Swaps in a minibinder against TsaE

The target was the tRNA threonylcarbamoyladenosine biosynthesis protein TsaE from Desulfobotulus.

Target sequence: METLSITRKSHSPEESFRLAESLGLRIQTPCRIALYGDLGAGKTHFVQGLASGLGVAEGSYVTSPSYALIHSYEARLPLHHADLYRLSHSDEVFDIGLYELMASEAVTVVEWAERMEGMEIFDLEIRIEIHGESERTIRAQASGLHFQDLLRSWQQVSHPE

Starting binder sequence: MDRSERARAFVSAMRRLYKRLRKEGVSRAEANELMAIIFRLYLRFELFDEELTPRLDEMSAEEVLAYLRRLEEEFR

Structure prediction before any mutation:
């Protein structure tokens, strides 16, 4: 099956947030998202935008479940935000309950998903690349027809606001 | 059954299989590869159900490795 890949450019943290927010507004079904990028690329800030688009109340805080690497938020679809930075092996992913979340009726965003790269279990793969102090490229890839259509719609946004 | 109950049952079966394979000497890398295969098959084709789980439980670790790799090849 073919994949669709698109690139959005961002010139500020605010623009990155609005691009992520516009993507979150378009997500209406469960979605597994891999988020790649070096330290300082803005991955957590991108997730904050995505959360806003999904309808997570600004300032909402949900106490972590017994697995301290995952934060969850109430929204139009529940949002699970996992950070794999400190994991050494993929079997720890299994122990923190990530597969349960990825199989659920939710949006699950996984930062530092390099440990799981190539496993082909994500609906969207997003790579944030640093090109300057405030310059980023946000590359998004989808392989299923539904999420390819979502990316095409997202691509048509002239102003991410 | 709703999707949440099916998903929980599915992941529970995955976890049980993972633990069995590790006890039987399958390396962490190979066991994780198999879990990814099973998860992909579940997400894309809904192949993991009440019939598949008992069959896997009856197989040796070597048979599971061969079967799951072959199964994914058939459904590419």
């Amino acid at each position: 099956m073919e994949t669709l890949s698109i690139t959005r450019k961002s010139h500020s943290p605010e623009e990155s947030f609005r691009l992520a927010e516009s993507l979150g507004l378009r997500i209406q079904t469960p979605c597994r998202i891999a988020l790649y990028g070096d330290l300082g690329a803005g991955k957590t800030h991108f997730v904050q935008g995505l959360a806003s688009g999904l309808g997570v109340a600004e300032g909402s805080y949900v106490t972590s479940p017994s697995y301290a690497l995952i934060h969850s938020y109430e929204a139009r679809l529940p949002l699970h935000h996992a950070d794999l930075y400190r994991l050494s092996h993929s079997d720890e992913v299994f122990d923190i309950g990530l597969y349960e979340l990825m199989a659920s009726e939710a949006v699950t965003v996984v930062e530092w998903a390099e440990r799981m790269e190539g496993m082909e279990i994500f609906d969207l793969e997003i790579r944030i690349e640093i090109h300057g102090e405030s310059e980023r490229t946000i590359r998004a890839q989808a392989s299923g027809l539904h999420f390819q259509d979502l990316l095409r719609s997202w691509q048509q946004v002239s102003h991410p606001e | 059954m709703d999707r949440s109950e099916r998903a929980r049952a599915f992941v529970s079966a995955m976890r049980r299989l993972y633990k069995r394979l590790r006890k039987e000497g399958v390396s962490r890398a190979e066991a994780n590869e198999l879990m990814a295969i099973i998860f992909r098959l579940y997400l894309r084709f809904e192949l993991f159900d009440e019939e598949l789980t008992p069959r896997l439980d009856e197989m040796s670790a070597e048979e599971v490795l061969a079967y799951l790799r072959r199964l994914e090849e058939e459904f590419r």

All structures and binding outcomes here were predicted by computation, and none was measured in an assay.

1. The first swap was Y42F, in the binder's second helix, where Tyr42 only grazed the target's Ala103. The variant ranked about the same as the starting design, which remained the baseline. Phe42 made the same faint contact, suggesting that the tyrosine hydroxyl contributed little.

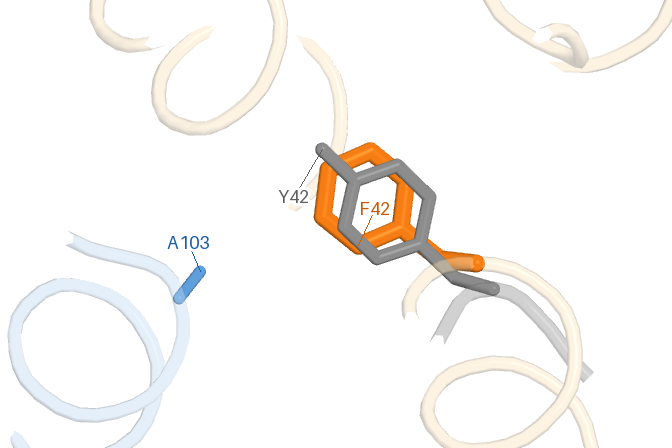
Y42F beside the target's Ala103, with the old side chain in gray, the new one in orange and target residues in blue. Dashes in these pictures mark polar contacts in a single prediction; a bond that most other predictions lack is treated as absent in the text.

2. F39L changed a second-helix ring that lay against the target's Tyr99, Met102, Ala103 and Ile121. Predicted affinity was essentially unchanged, and the baseline kept Phe39. Leucine reached only Tyr99 and Ala103, but the binder's Phe10 and Tyr18 picked up contacts while others fell away. These gains may have offset the smaller hydrophobic side chain.

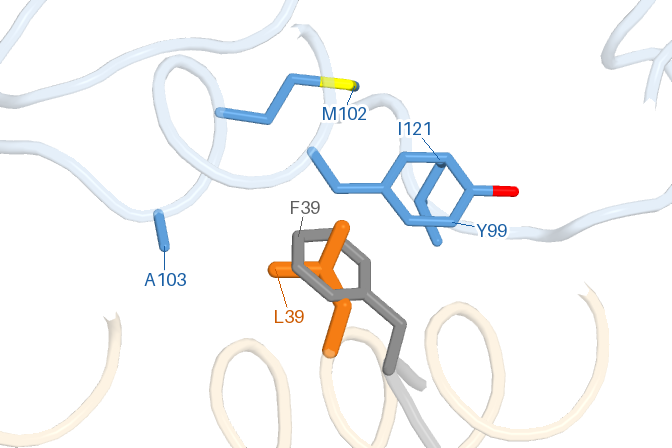
F39L with the target's Tyr99, Met102, Ala103 and Ile121.

3. This step paired L43I with E46D. Leu43, in the second helix, rested on the target's Arg32, while Glu46, in a loop, had no lasting target contact. The pair was computed to be favorable and became the baseline. Ile43 kept the Arg32 contact and added the target's Ala103, and Asp46 stayed clear of the target. Isoleucine branches closer to the backbone and may have fitted this surface more snugly, although neither swap was tested alone.

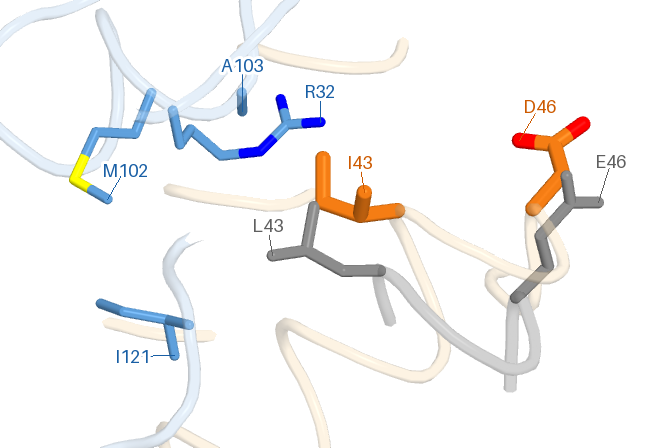
L43I and E46D, with the target's Arg32, Met102, Ala103 and Ile121.

4. R22K and N32S came together. Arg22, in the first helix, formed a salt bridge with the target's Asp91, and Asn32, in the second, hydrogen-bonded to the target's Ser90 and lay against Met119. Predicted affinity decreased, so both swaps were dropped. Lys22 and Ser32 only brushed those partners. Keeping a positive charge or a polar group did not preserve the interactions, and either loss could have been responsible.

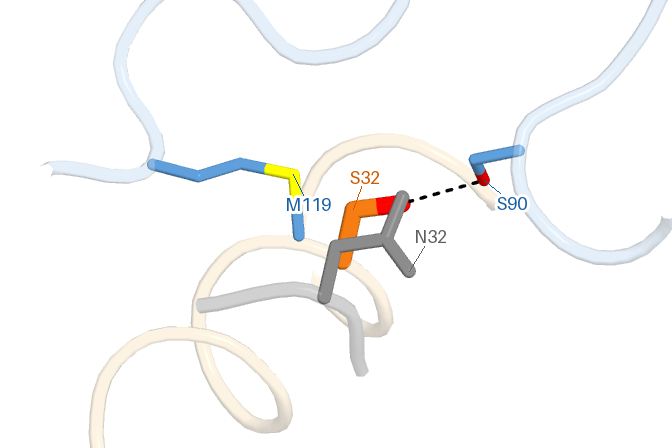
N32S with the target's Ser90 and Met119.

5. R3F and R40Y replaced two arginines with aromatic residues. Arg3, near the start of the first helix, formed a salt bridge with the target's Glu105. Arg40, in the second, lay along the target's Glu120 and hydrogen-bonded to its backbone. The variant ranked far worse and was discarded. Phe3 settled against the target's Ala103, Ser104 and Glu105, while Tyr40 hardly reached Glu120 and Ile121. The new packing probably could not repay the lost polar interactions beside these acidic residues.

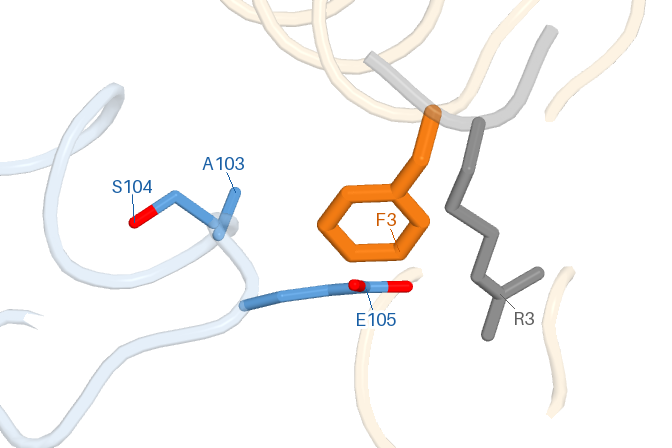
R3F with the target's Ala103, Ser104 and Glu105.

6. V11K and R22V both altered the first helix, where Val11 sat against the target's Tyr99 and Glu100 and Arg22 paired with Asp91. The combination was computed to be strongly unfavorable, and the baseline stood. The binder shifted on the target, with Lys11 touching only Glu100 and Val22 finding no steady partner. The binder's Tyr18 also moved its hydrogen bond from the target's Asp91 to Asp95. Putting a charge at a hydrophobic contact and removing a salt bridge may both have hurt.

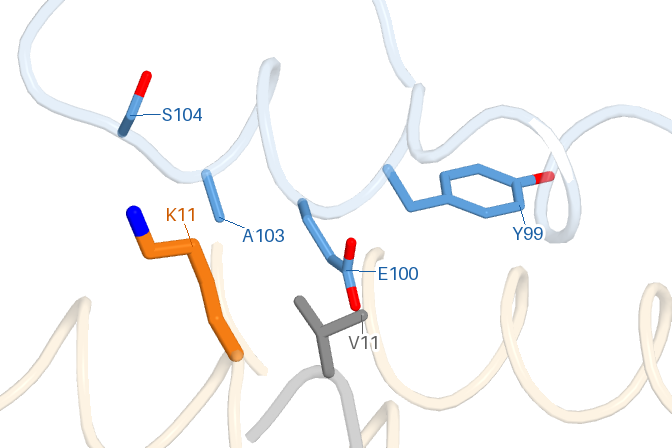
V11K with the target's Tyr99, Glu100, Ala103 and Ser104.

7. Y18H changed a first-helix tyrosine that hydrogen-bonded to the target's Asp91 and packed against both Asp91 and Phe94. Predicted affinity held about level, and Tyr18 was retained. His18 lost the hydrogen bond but covered the same two residues. This suggested that the ring's packing mattered more than the hydroxyl.

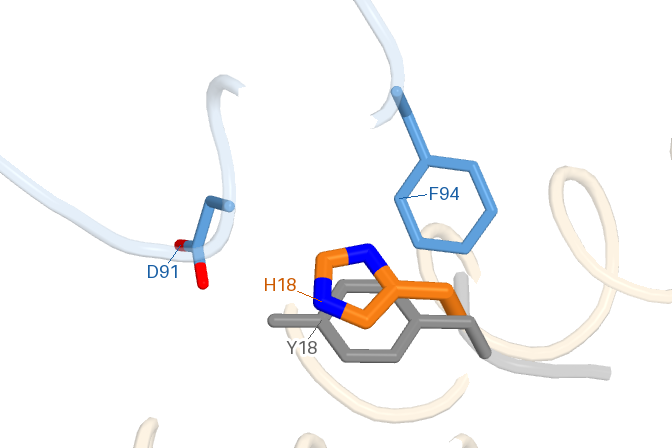
Y18H with the target's Asp91 and Phe94.

8. M14Y was made in the first helix, where Met14 nestled against the target's Phe94 and Tyr99. Predicted affinity decreased sharply, and the swap was rejected. Tyr14 still touched both rings, but the binder's Val11 lost the target's Tyr99, Tyr18 lost its hydrogen bond to Asp91, and Asn32 lost Met119. A rigid, bulky ring probably disturbed a fit that flexible methionine could accommodate.

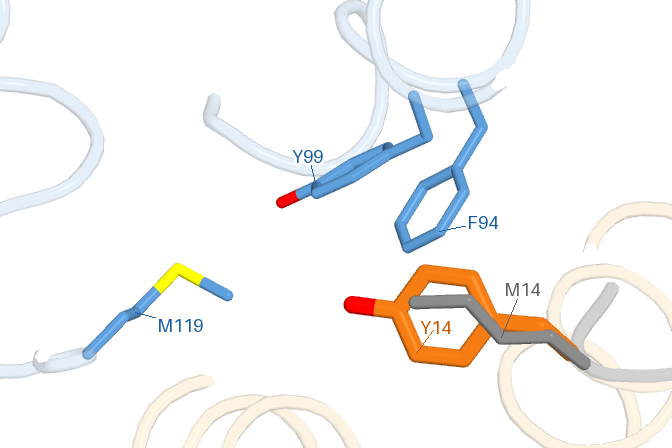
M14Y with the target's Phe94, Tyr99 and Met119.

9. Y18T returned to the tyrosine that covered the target's Asp91 and Phe94 and hydrogen-bonded to Asp91. This variant ranked worse and was not carried forward. Thr18 merely grazed Phe94. Since histidine had lost the hydrogen bond without a clear penalty, the likelier cause was that threonine was too short to supply the packing of a ring.

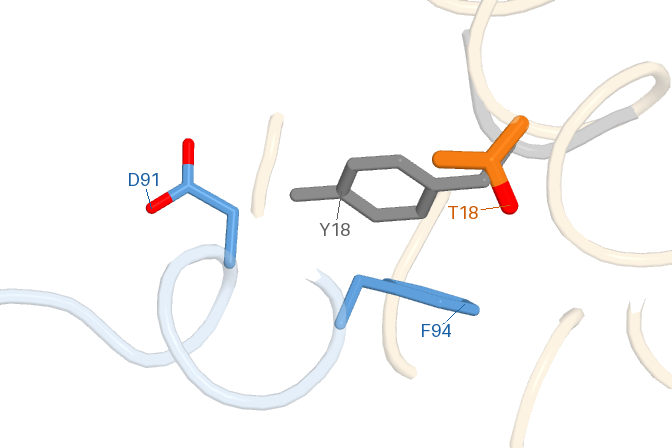
Y18T with the target's Asp91 and Phe94.

10. A7F was combined with R40Y. Ala7, in the first helix, lightly touched the target's Ala103, and Arg40 held the backbone of the target's Glu120. The pair was computed to be highly unfavorable, leaving the baseline in place. The variant could not be placed reliably on the target, so its contacts offered no explanation. R40Y was shared with step 5, which cast suspicion on it, but a large ring at position 7 could also have crowded the interface.

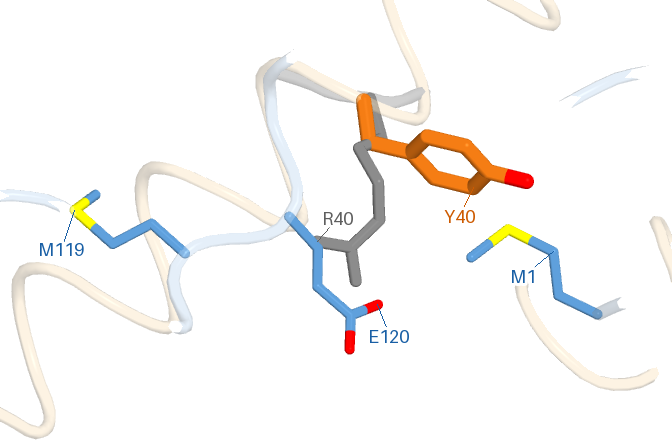
R40Y, with the variant overlaid on the earlier design's pose, near the target's Met1, Met119 and Glu120.

11. R22Q changed only the arginine that formed a salt bridge with the target's Asp91. Predicted affinity decreased, and Arg22 stayed. Gln22 made no stable target contact, and the hydrogen bond from the binder's Tyr18 to Asp91 was among the other losses. Lysine and valine had also failed to make the bridge, so the position seemed to need arginine's reach and broad charged tip.

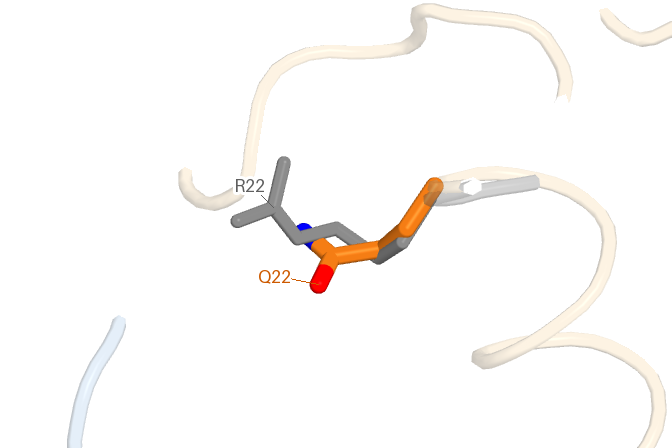
R22Q, with the old binder overlaid on the new pose and no target residue close enough to draw.

12. M35L and A36E changed neighbors in the second helix, where Met35 lay against the target's Phe94 and Ala36 against Met119. The variant ranked worse, and neither swap was kept. Leu35 and Glu36 preserved those contacts, and Glu36 added a hydrogen bond to the target's Ser90, but the binder's Tyr18, Asn32 and Phe39 each lost packing. A long acidic side chain may have been a poor match for this acidic surface, though leucine could have shared the blame.

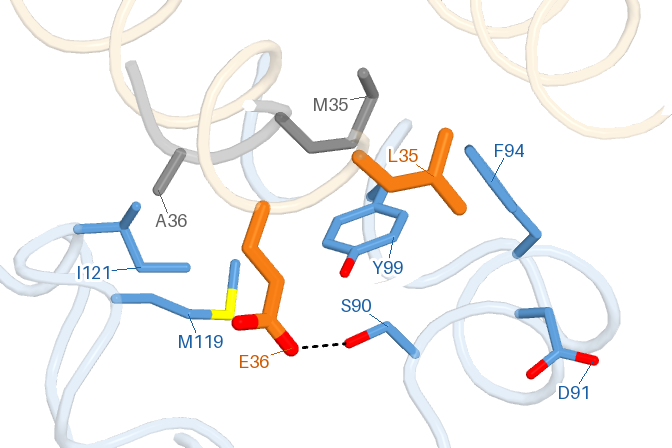
A36E and M35L with the target's Ser90, Asp91, Phe94, Tyr99, Met119 and Ile121.

13. A36S was a single swap at the alanine resting on the target's Met119. Predicted affinity increased greatly, and this design became the baseline. Ser36 lay against the target's Glu120 and hydrogen-bonded to its backbone. The binder's Asn32 gained hydrogen bonds to the backbone of the target's Met116 and Glu117, and Met35 now packed against Met119, although Phe39 lost Tyr99. Small and uncharged, unlike glutamate, serine apparently let the helix settle against this target loop.

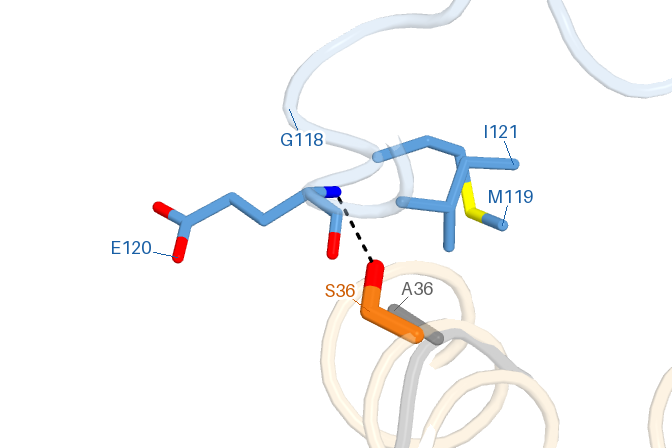
A36S with the target's Gly118, Met119, Glu120 and Ile121.

14. R15H replaced a first-helix arginine that leaned on the target's Phe94 and formed a salt bridge with Asp95. The swap was computed to be roughly neutral and was not adopted. His15 retained the Phe94 contact without the bridge, implying that this charge pair mattered less than the one made by the binder's Arg22.

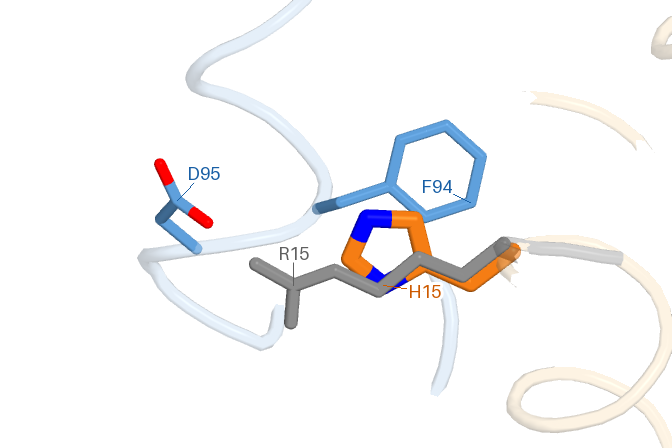
R15H with the target's Phe94 and Asp95.

15. E73A altered the fourth helix, where Glu73 had no persistent contact with the target. The variant ranked about level with the baseline, which was kept. Ala73 made no steady contact either, as expected for a position away from the interface.

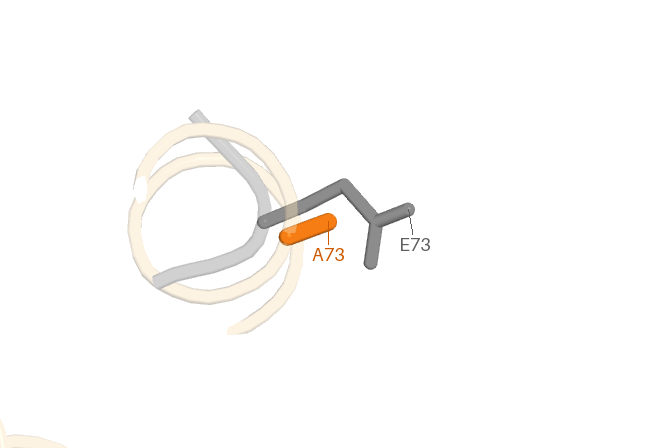
E73A, with no target residue near enough to draw.

16. R3P and R76Q changed the two ends of the binder. Arg3 paired with the target's Glu105, and the terminal Arg76 skimmed the target's Met1. Predicted affinity hardly moved, and both arginines stayed. Pro3 and Gln76 only brushed those same residues. The Glu105 salt bridge therefore looked dispensable, so its loss was unlikely to explain step 5.

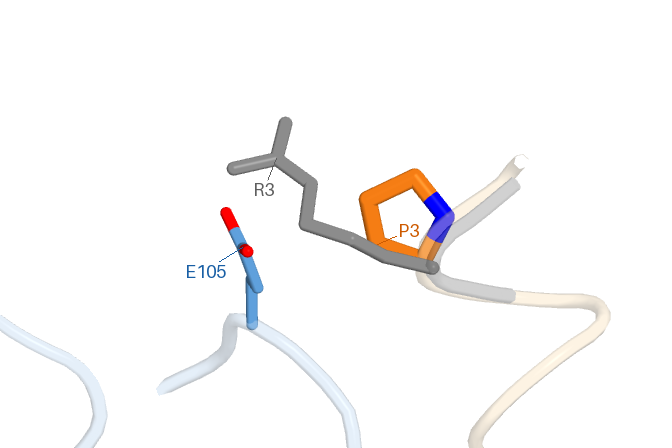
R3P with the target's Glu105.

17. N32D changed the asparagine that hydrogen-bonded to the target's Ser90 and to the backbone of Met116 and Glu117, while packing against Met119. The swap was computed to be unfavorable, and the baseline kept Asn32. Of these contacts, Asp32 retained only the bond to Ser90. Aspartate has nearly the same shape but cannot normally donate hydrogen bonds to backbone carbonyls. With serine apparently too short in step 4, the site seemed to need both the length and the amide of asparagine.

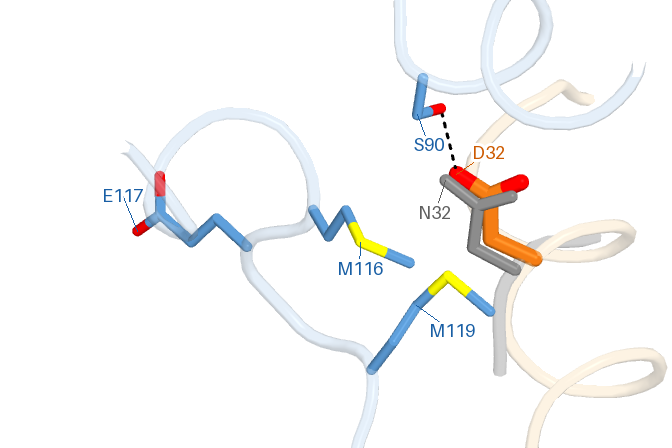
N32D with the target's Ser90, Met116, Glu117 and Met119.

18. R76K replaced the terminal arginine, which made only glancing contact with the target's Met1. The variant ranked about the same and was not taken up. Lys76 had no steady target contact, suggesting that this end contributed little.

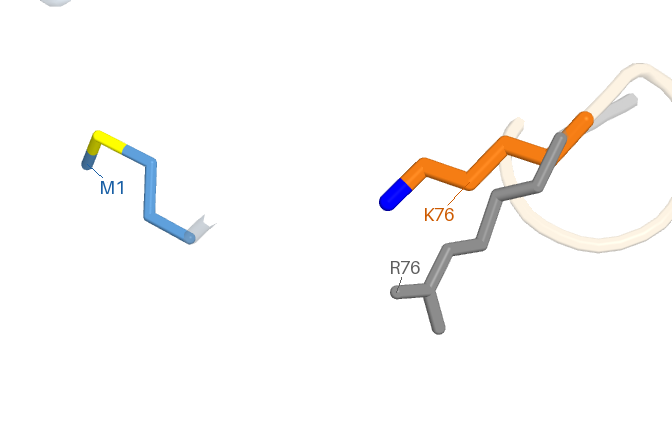
R76K with the target's Met1.

The best design overall came from step 13 and carried L43I, E46D and A36S. It ranked far better than the starting design, and its interface was predicted with confidence.

Final binder sequence: MDRSERARAFVSAMRRLYKRLRKEGVSRAEANELMSIIFRLYIRFDLFDEELTPRLDEMSAEEVLAYLRRLEEEFR

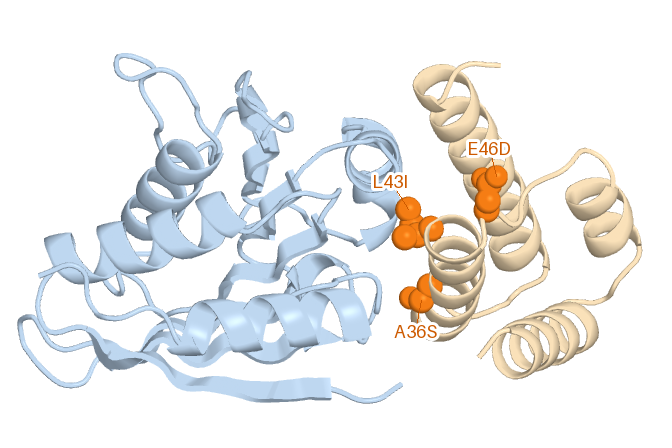
The final complex, with the target in pale blue, the binder in pale orange and side chains that differ from the start as orange spheres.

The predictions favored a binder that combined hydrophobic packing with well-placed hydrogen bonds. Against the target's Phe94 and Tyr99, they favored flexible Met14, with compact Val11 beside Tyr99 and a ring, tyrosine or histidine, at binder position 18 over Phe94. Around the target's Arg32 and Ala103, they favored Ile43 (tested only with Asp46) and accepted phenylalanine or leucine at binder position 39. The target's Asp91 was best served by Arg22, with the binder's Arg28 supplying a salt bridge that was never tested by a swap. Along the target's backbone from Met116 to Glu120, the predictions favored neutral hydrogen-bond donors, Asn32 and the small Ser36, with Arg40 alongside.

Binder positions 15, 42, 73 and 76 tolerated the swaps tried, and position 3 accepted proline. The predictions argued against a bulky ring at 14, a short side chain at 18, an acid at 32 and giving up Arg22. They also cautioned against phenylalanine at 7, lysine at 11, glutamate at 36 and tyrosine at 40, although each of these was seen only together with another swap.